Reading an antibody interface on a peptidase, one round at a time

Our target was a peptidase, or possibly one domain of a larger one, and our binder was an antibody Fv, with one heavy and one light variable domain. Nothing here was measured at the bench: the structures and the effects on binding were all computational predictions.

Target sequence: MIKSFGHRALKRLYEQDDGSRLPQDMVPRIAAILAALDSAGSPQDLDRPSLRLHPLKGKRQGKWAVTVRANWRITFSMSDGNAFDVDFEDYH

Starting design: VH: EVQLVESGGGLVQPGGSLRLSCAASGFTFDVYSDHWVRQAPGKGLEWVGALRSSGTIHYNSNLKSRFTISRDTSKNTVYLQMNSLRAEDTAVYYCARSQATGGPNRLEYWGQGTLVTVSS VL: DIQMTQSPSSLSASVGDRVTITCRASESILVVVSWYQQKPGKAPKLLIYNAKRLQSGVPSRFSGSGSGTDFTLTISSLQPEDFATYYCKQTYSNIRTFGQGTKVEIK

Predicted complex (target, then binder):
Amino acid sequence: MIKSFGHRALKRLYEQDDGSRLPQDMVPRIAAILAALDSAGSPQDLDRPSLRLHPLKGKRQGKWAVTVRANWRITFSMSDGNAFDVDFEDYH
Amino acid sequence: EVQLVESGGGLVQPGGSLRLSCAASGFTFDVYSDHWVRQAPGKGLEWVGALRSSGTIHYNSNLKSRFTISRDTSKNTVYLQMNSLRAEDTAVYYCARSQATGGPNRLEYWGQGTLVTVSS
Amino acid sequence: DIQMTQSPSSLSASVGDRVTITCRASESILVVVSWYQQKPGKAPKLLIYNAKRLQSGVPSRFSGSGSGTDFTLTISSLQPEDFATYYCKQTYSNIRTFGQGTKVEIK
């Protein structure tokens, strides 16, 4: 289950089915990644080639990232089969 | 306690028009998407279109030019306007509602359907 | 549009059998598949969403699996009330599509 969000537009898409505040060409893939997080028991359940799952380091240790497209990523942490602090970021 | 009730089905001639209604009642959540799904006699399910909570509408590619989905929130009702009807539009038309929680991947609530027959 | 191809189109089975129905997407859709049961003269009923999540009130003999393009609905021990037609549906695209259906009949 997704328990918390760090990004208002992701929360709006997940809770309200309203992707109007996100890049429109990315909305279907973002929604699919949120569905995968909702169903995941661990970060490894998102270990698909197209997602490029990887752990984050430093101050963000304990978080994971998957690729939406290009430099855009969804980041999250997981505990006991739940996802937390789900965020949407542009890495340059 | 929750219900979706379709109405407005019936016999119509080819080239005619018909408006279906889907009345919703008993829902405690106020964020949802509404879908139309049809099923021709003896055939499988075919998605017609959806009206998302944002107001965005998506249509089956083959029906887009002839079908329009709309909502009257004051009446808790979603509509399907069907124009230029053809024999292949003969089907039971269901409305379905997707609760927003957990994303719009599921059609959790269904009406019992209304039959549209397009025949001379 | 994303095509969903179900296999088999129909099957005959006995009470107690393990039944497996597959659904293949024409492109990768991660996990955004739902499964529906429909009995004659009735509206469809949601069974599984997000490939493997069991809908509230659905018996635990139903399970789903898969990711990417290949998805499976399994009934671990078929019961008399499970004779129905089953449909998969993808929601990866804004334009939703159903599979053509799989009819499960009594042997």

Residues were numbered sequentially along each chain. In the starting model, the two antibody chains divided the work. The heavy chain sat over a polar, acidic stretch of the target, Gln16 to Asp18. Its Arg52, in CDR-H2, formed a salt bridge with target Asp17, and its Ser53 side chain hydrogen-bonded to the backbone of Gln16 and Asp17. The light chain covered a greasier helical surface. Its Leu30, in CDR-L1, lay against target Ala32, Ile33 and Leu51, while its Val31 met Ala35 and Ala36. Light Arg53, in CDR-L2, paired with target Asp38 at the edge. In each round, mutations were made to the best design so far, which I'll call the parent.

1. The first round made one mutation, heavy Val31Thr, in CDR-H1. It outperformed the starting design in silico and became the parent. Val31 had rested against target Gln16, and Thr31 did the same. Elsewhere, heavy Thr101 gained contact with target Glu15, including a hydrogen bond from its side chain to the Glu15 backbone, while heavy Pro104 lost its contact with Asp17. Threonine is close to valine in size but more polar, which may suit a glutamine neighbor better. The unchanged Gln16 contact doesn't prove that.

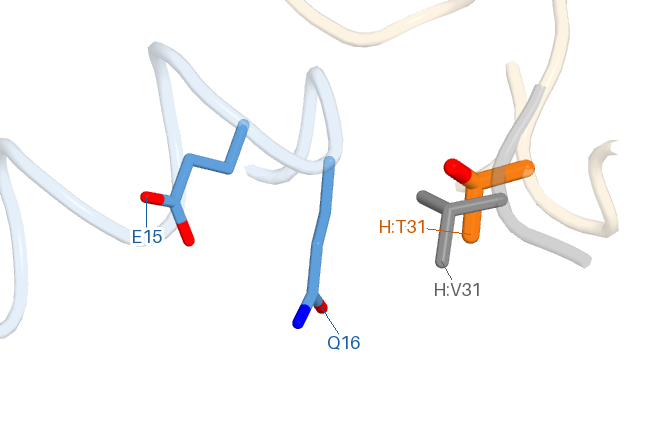
Close-up of heavy Val31Thr with target residues Glu15 and Gln16; the old side chain is gray, the new one orange and the target blue. These views use one predicted model apiece and draw its polar contacts as dashes; the text follows the consensus of the predictions, so the two can differ.

2. Next came heavy Ser33Asn/heavy Gly102Arg/light Val31Ile. Predicted affinity was far lower, so the parent stayed. In the parent, heavy Ser33 made slight contact with target Asp17, heavy Gly102 shared a backbone-to-backbone hydrogen bond with Tyr14, and light Val31 sat on Ala35 and Ala36. With all three mutations, the model no longer placed the antibody reliably, so there were no new contacts to interpret. The round could not say which mutation was responsible.

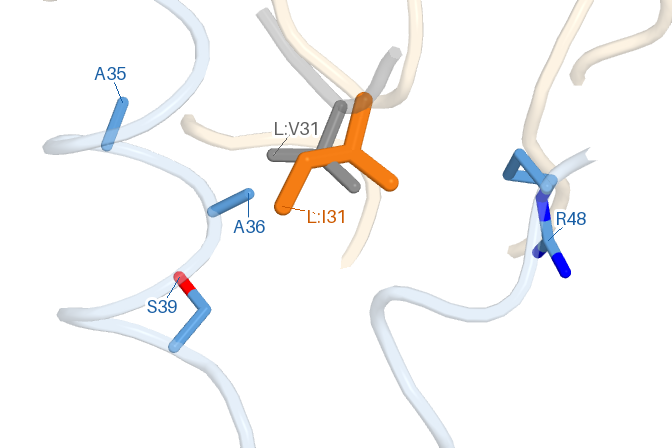
Close-up of light Val31Ile with target residues Ala35, Ala36, Ser39 and Arg48.

3. This round combined heavy Thr56Ser/heavy Thr101Asn/light Val31Ser. The trio underperformed the parent in silico and was dropped. Heavy position 56 had no steady target contact before or after. At heavy 101, in CDR-H3, threonine's hydrogen bonds and packing against target Glu15 shrank to a slight touch with asparagine. Light Ser31 kept Ala36 but lost Ala35. Serine is smaller and more polar than valine, probably a poorer match for two alanines. Heavy Ser33 and Pro104 both picked up contacts with Asp17, yet the overall prediction still fell, and the three effects could not be separated.

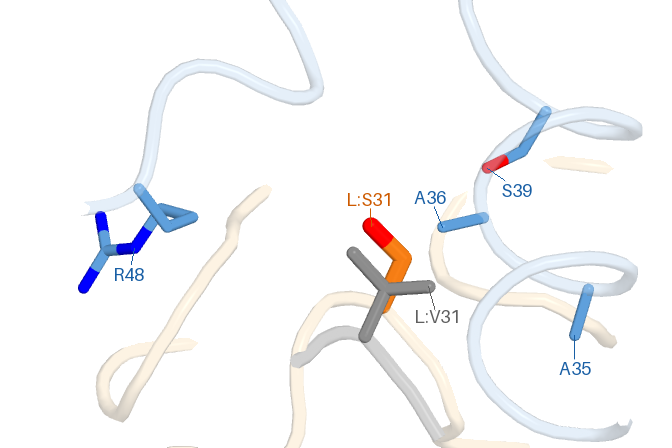
Close-up of light Val31Ser with target residues Ala35, Ala36, Ser39 and Arg48.

4. Here the mutations were heavy Ser53Asn/heavy Gly102Arg/heavy Pro104His. Together they outperformed the parent in silico and were carried forward as the new parent. Asn53 preserved the side-chain hydrogen bond to the Gln16 backbone. Arg102 kept the backbone bond with target Tyr14, while its side chain reached Met1 and Tyr14 and formed a salt bridge with Asp38. Pro104 had only grazed Ala31; His104 packed against Asp17 and hydrogen-bonded to it. There were losses too: heavy Thr101 gave up its hydrogen bonds with Glu15, and light Lys52 lost one to the Ser39 backbone. A polar histidine plausibly suits an aspartate better than proline does, but this round did not isolate its share.

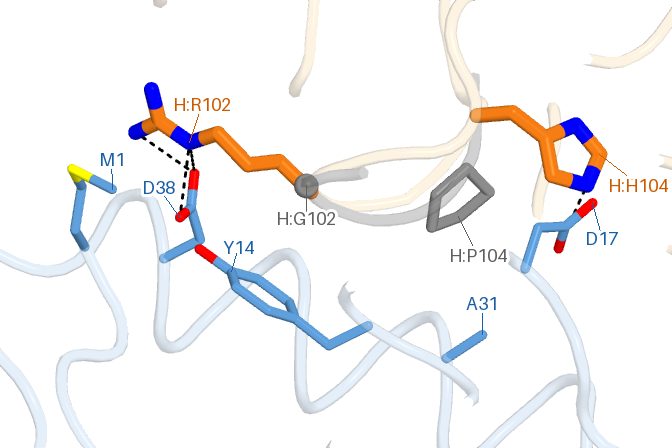
Close-up of heavy Gly102Arg and heavy Pro104His with target residues Met1, Tyr14, Asp17, Ala31 and Asp38.

5. The next set was heavy Thr101Ala/heavy His104Phe/light Tyr92Glu. It underperformed in silico, and the parent was retained. Heavy position 101 made only slight contact with target Tyr14 and Glu15 either way. Phe104 lost the hydrogen bond to Asp17 and most of the packing there. In CDR-L3, Tyr92 had covered target Arg29 and Ala32, whereas Glu92 made only faint contact with Pro28 and Ala32. Phenylalanine's side chain cannot hydrogen-bond to an aspartate, which may have contributed, though three mutations changed at once.

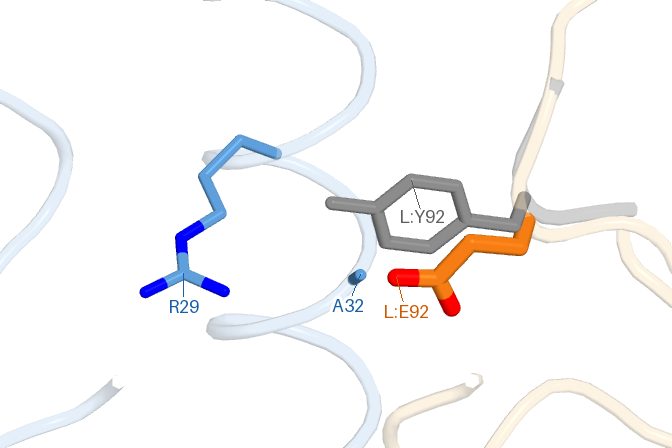
Close-up of light Tyr92Glu with target residues Arg29 and Ala32.

6. A single mutation followed in CDR-L2, light Lys52Ser. Predicted affinity was essentially unchanged, and the parent kept its lysine. Lys52 had made only slight contact with target Ser39 and Asp45, and Ser52 had no steady contact at all. The likely reading is that the lysine had little to lose.

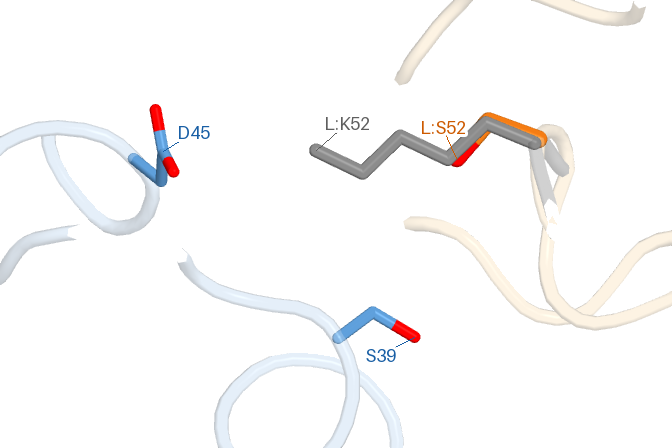
Close-up of light Lys52Ser with target residues Ser39 and Asp45.

7. Three light-chain positions moved together in this round: Val32Met/Asn50Arg/Tyr92Ala. Predicted affinity was much lower, and the parent stayed in place. Before the change, Val32 had packed on target Ala32, Asn50 had lightly touched Ala35, Asp38 and Ser39, and Tyr92 had covered Arg29 and Ala32. Afterward, the complex had no dependable model. Replacing tyrosine with alanine removed a large aromatic surface, a plausible part of the problem, but the blame could not be divided.

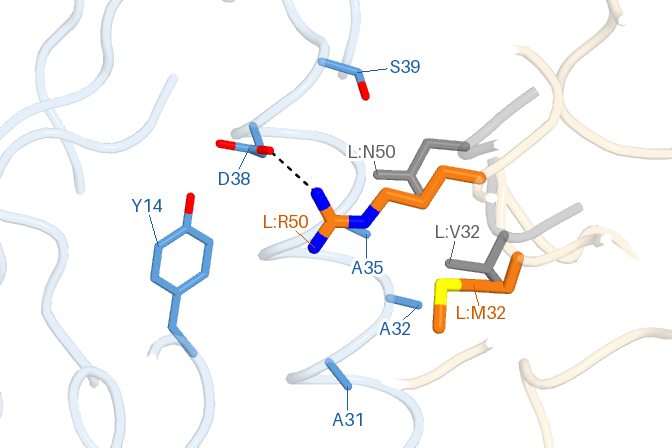
Close-up of light Asn50Arg and light Val32Met with target residues Tyr14, Ala31, Ala32, Ala35, Asp38 and Ser39.

8. Light Asn94Arg, in CDR-L3, was tested alone. It underperformed the parent by a wide margin in silico and was set aside. Asn94 had lightly touched target Pro28; Arg94 lightly touched Val27 instead. Farther away, heavy Arg102 lost its salt bridge with Asp38 and its packing on Tyr14, while heavy Arg52 and light Asn50 gained packing on Asp17 and Ser39. Arginine is much larger than asparagine, and the extra bulk may have fitted poorly at this edge.

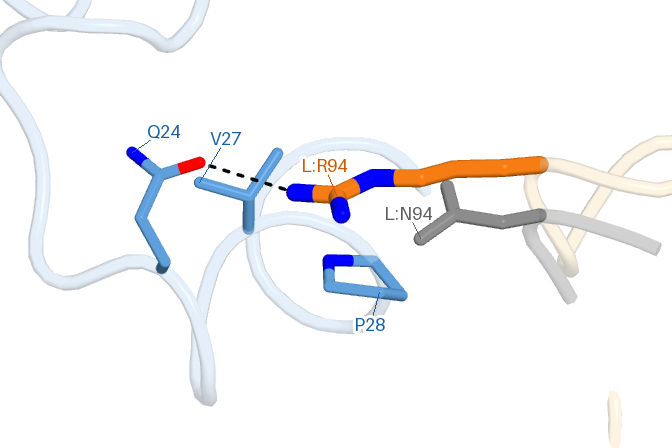
Close-up of light Asn94Arg with target residues Gln24, Val27 and Pro28.

9. This round brought heavy Arg102Tyr/heavy Gly103Arg/light Tyr92Ile. Again predicted affinity was far lower, leaving the parent as it was. The parent's Arg102 had contacted target Met1 and Tyr14 and paired with Asp38; Gly103 had slightly touched Tyr14; and Tyr92 had covered Arg29 and Ala32. None of the replacements could be placed with confidence. Putting a bulky side chain where glycine had none may have disturbed CDR-H3, but that remained a guess within a triple change.

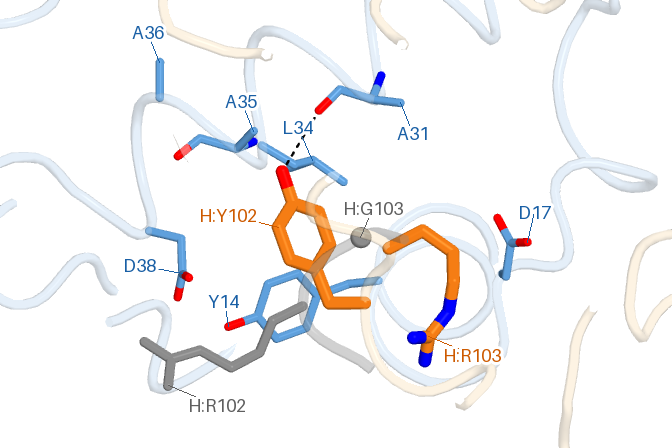
Close-up of heavy Arg102Tyr and heavy Gly103Arg with target residues Tyr14, Asp17, Ala31, Leu34, Ala35, Ala36 and Asp38.

10. Light Leu30Asp, in CDR-L1, was a single mutation. In silico it underperformed severely, so leucine remained. Leu30 had been packed against target Ala32, Ile33 and Leu51, all nonpolar. With Asp30, the model lost its reliable placement. A negative charge is a poor match for a greasy patch, and that probably explains the fall.

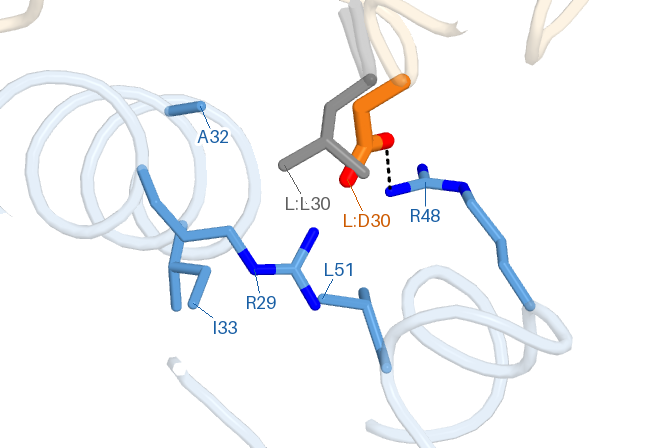
Close-up of light Leu30Asp with target residues Arg29, Ala32, Ile33, Arg48 and Leu51.

11. Heavy Arg102Gly put the starting residue back in CDR-H3. Predicted affinity barely differed, and the parent kept Arg102. Gly102 held on to the backbone hydrogen bond with target Tyr14 but lost the packing on Met1 and Tyr14 and the salt bridge with Asp38. Meanwhile, the light Arg53 side chain gained a hydrogen bond to the Asp38 backbone, which may have offset some of the loss. So a salt bridge visible in the model did not translate into a clear predicted advantage.

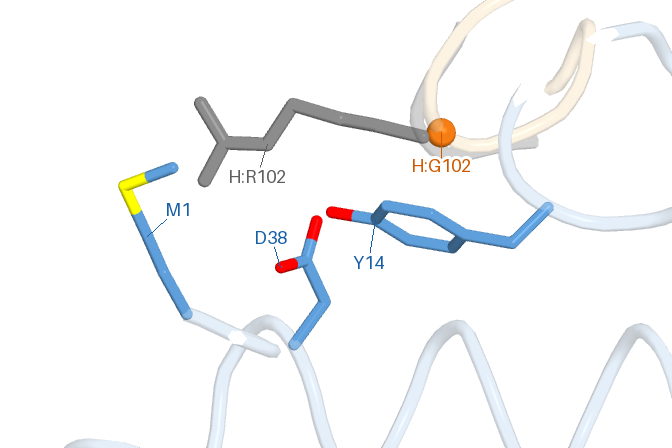
Close-up of heavy Arg102Gly with target residues Met1, Tyr14 and Asp38.

12. Light Leu30Gln was tested alone. It too fell far below the parent in silico and was not kept. The leucine's contacts with target Ala32, Ile33 and Leu51 gave way to a model without a trustworthy pose. Glutamine carries no charge, so polarity by itself appeared to be enough to spoil this spot.

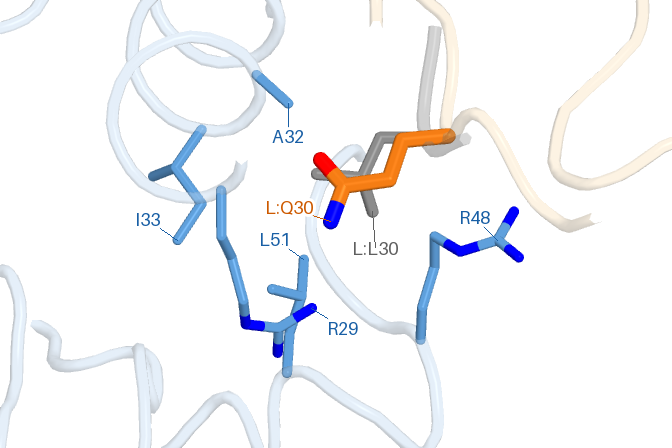
Close-up of light Leu30Gln with target residues Arg29, Ala32, Ile33, Arg48 and Leu51.

13. The mutations here were heavy Arg52Lys/heavy Ser54Asp/light Leu30Ser. Predicted affinity dropped sharply, and the parent survived intact. Arg52 had formed the salt bridge with target Asp17, Ser54 had packed on Asp18, and Leu30 had filled its usual nonpolar site. No confident arrangement remained afterward. Asp54 would bring a negative charge toward the like-charged Asp18, a likely handicap, although the round did not separate it from the other two.

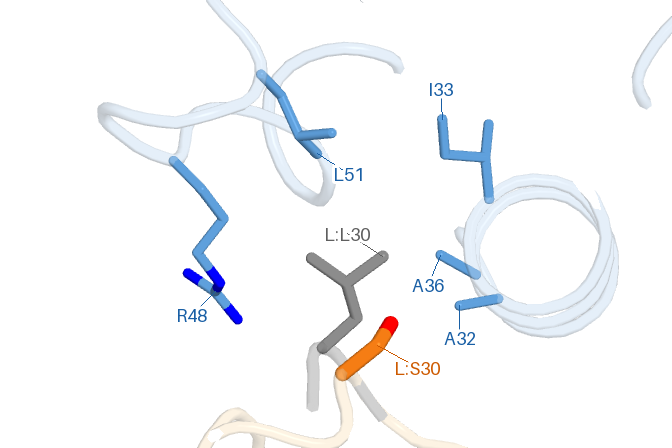
Close-up of light Leu30Ser with target residues Ala32, Ile33, Ala36, Arg48 and Leu51.

14. Three heavy-chain mutations came next: Asn53Ser/Thr101Asp/Gly103Trp. They underperformed the parent heavily in silico and went no further. Asn53 had hydrogen-bonded through its side chain to the target Gln16 backbone, while Thr101 and Gly103 had made slight contacts around Tyr14 and Glu15. The new complex could not be modelled with confidence. Asp101 may have been unwelcome near the negative Glu15, but no single mutation could be blamed.

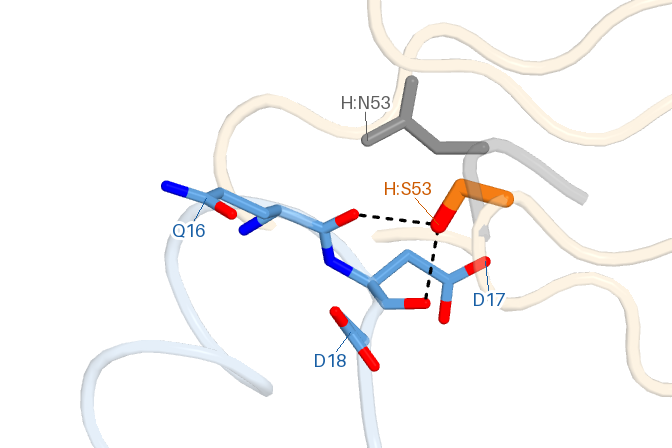
Close-up of heavy Asn53Ser with target residues Gln16, Asp17 and Asp18.

15. Light Val31Ile returned, this time alone. It outperformed the parent in silico and became the new parent. Val31 had been packing on target Ala36 only; Ile31 covered both Ala35 and Ala36. Isoleucine is slightly larger and just as nonpolar, so it probably filled this alanine surface better. Its earlier appearance, in round 2, had been tangled up with two other mutations.

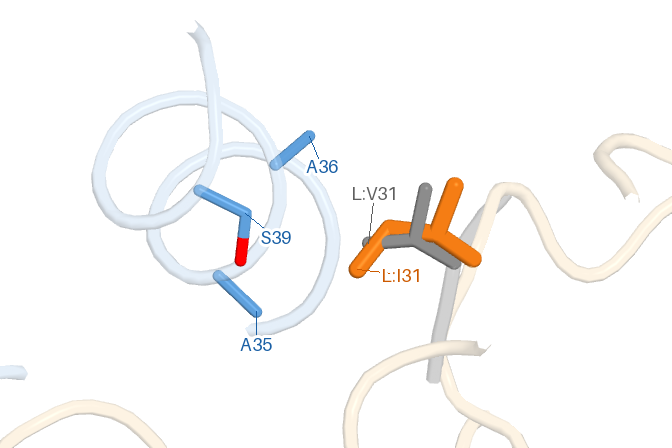
Close-up of light Val31Ile with target residues Ala35, Ala36 and Ser39.

16. Light Asn94Tyr was a second look at that CDR-L3 position. Predicted affinity was lower, and the parent kept asparagine. Asn94 had only brushed target Pro28, whereas Tyr94 packed on both Val27 and Pro28. The added contact therefore did not explain the result. Extra bulk may again have carried a cost that the contacts did not show.

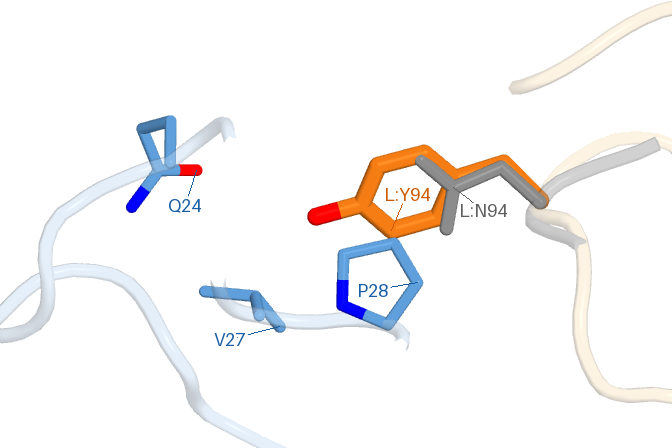
Close-up of light Asn94Tyr with target residues Gln24, Val27 and Pro28.

17. Heavy His104Pro restored the starting residue in CDR-H3. It underperformed by a large margin in silico, and histidine stayed. Pro104 still packed on target Asp17 but lost the hydrogen bond. Heavy Ser33 gained one to the same aspartate, while heavy Arg102 let go of Met1. Proline's side chain cannot supply the polar contact that histidine made, the likeliest reason for the drop.

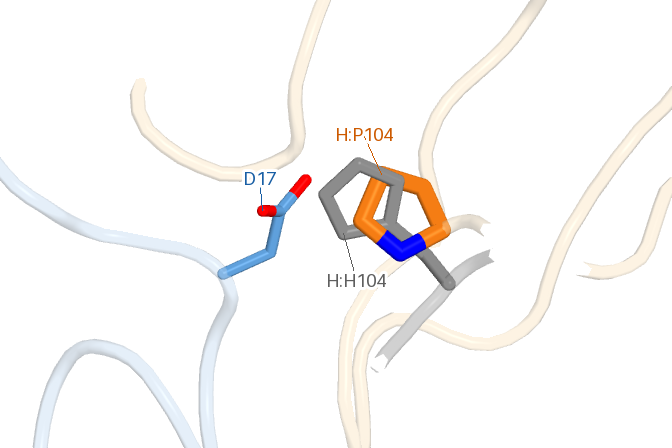
Close-up of heavy His104Pro with target residue Asp17.

The best design was therefore the parent from round 15, with heavy Val31Thr/Ser53Asn/Gly102Arg/Pro104His and light Val31Ile. It was predicted to bind far better than the starting design.

Final design: VH: EVQLVESGGGLVQPGGSLRLSCAASGFTFDTYSDHWVRQAPGKGLEWVGALRNSGTIHYNSNLKSRFTISRDTSKNTVYLQMNSLRAEDTAVYYCARSQATRGHNRLEYWGQGTLVTVSS VL: DIQMTQSPSSLSASVGDRVTITCRASESILIVVSWYQQKPGKAPKLLIYNAKRLQSGVPSRFSGSGSGTDFTLTISSLQPEDFATYYCKQTYSNIRTFGQGTKVEIK

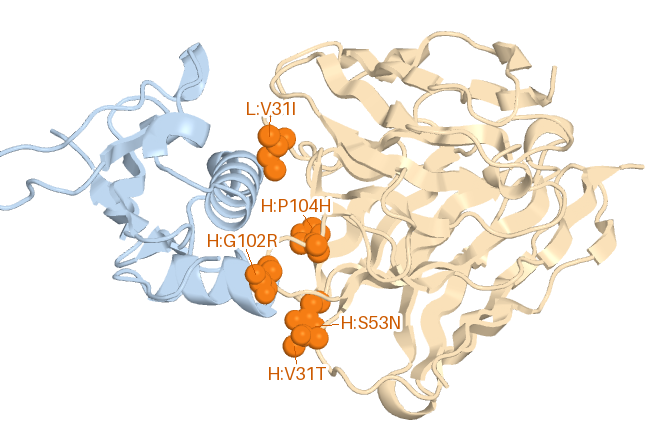
The whole final complex, with the target in pale blue, the binder in pale orange and the side chains that differ from the start as orange spheres.

So what did this target want from a binder? The predictions favored a greasy light-chain contact and a polar heavy-chain one. At light 30, they favored leucine against target Ala32, Ile33 and Leu51: aspartate and glutamine each failed alone, and serine failed in company. At light 31, isoleucine was favored over valine against Ala35 and Ala36. Tyrosine at light 92 covered Arg29 and Ala32, and every set that replaced it fared worse, though never in isolation.

On the heavy side, histidine at 104 was clearly favored over proline beside Asp17; phenylalanine also did poorly, but in a mixed set. Arg52 kept its salt bridge with Asp17 in the final model, and its only replacement, lysine, came within a failed trio. Threonine at 31 was favored over valine near Gln16. Arg102 looked optional, since glycine did about as well, and light Lys52 could become serine at little predicted cost.

As for what to avoid, the predictions spoke against polar or charged residues at light 30 and against arginine or tyrosine at light 94. More tentatively, they cautioned against large side chains at heavy 103 and added negative charge near Glu15 or Asp18, because those were only tried alongside other mutations.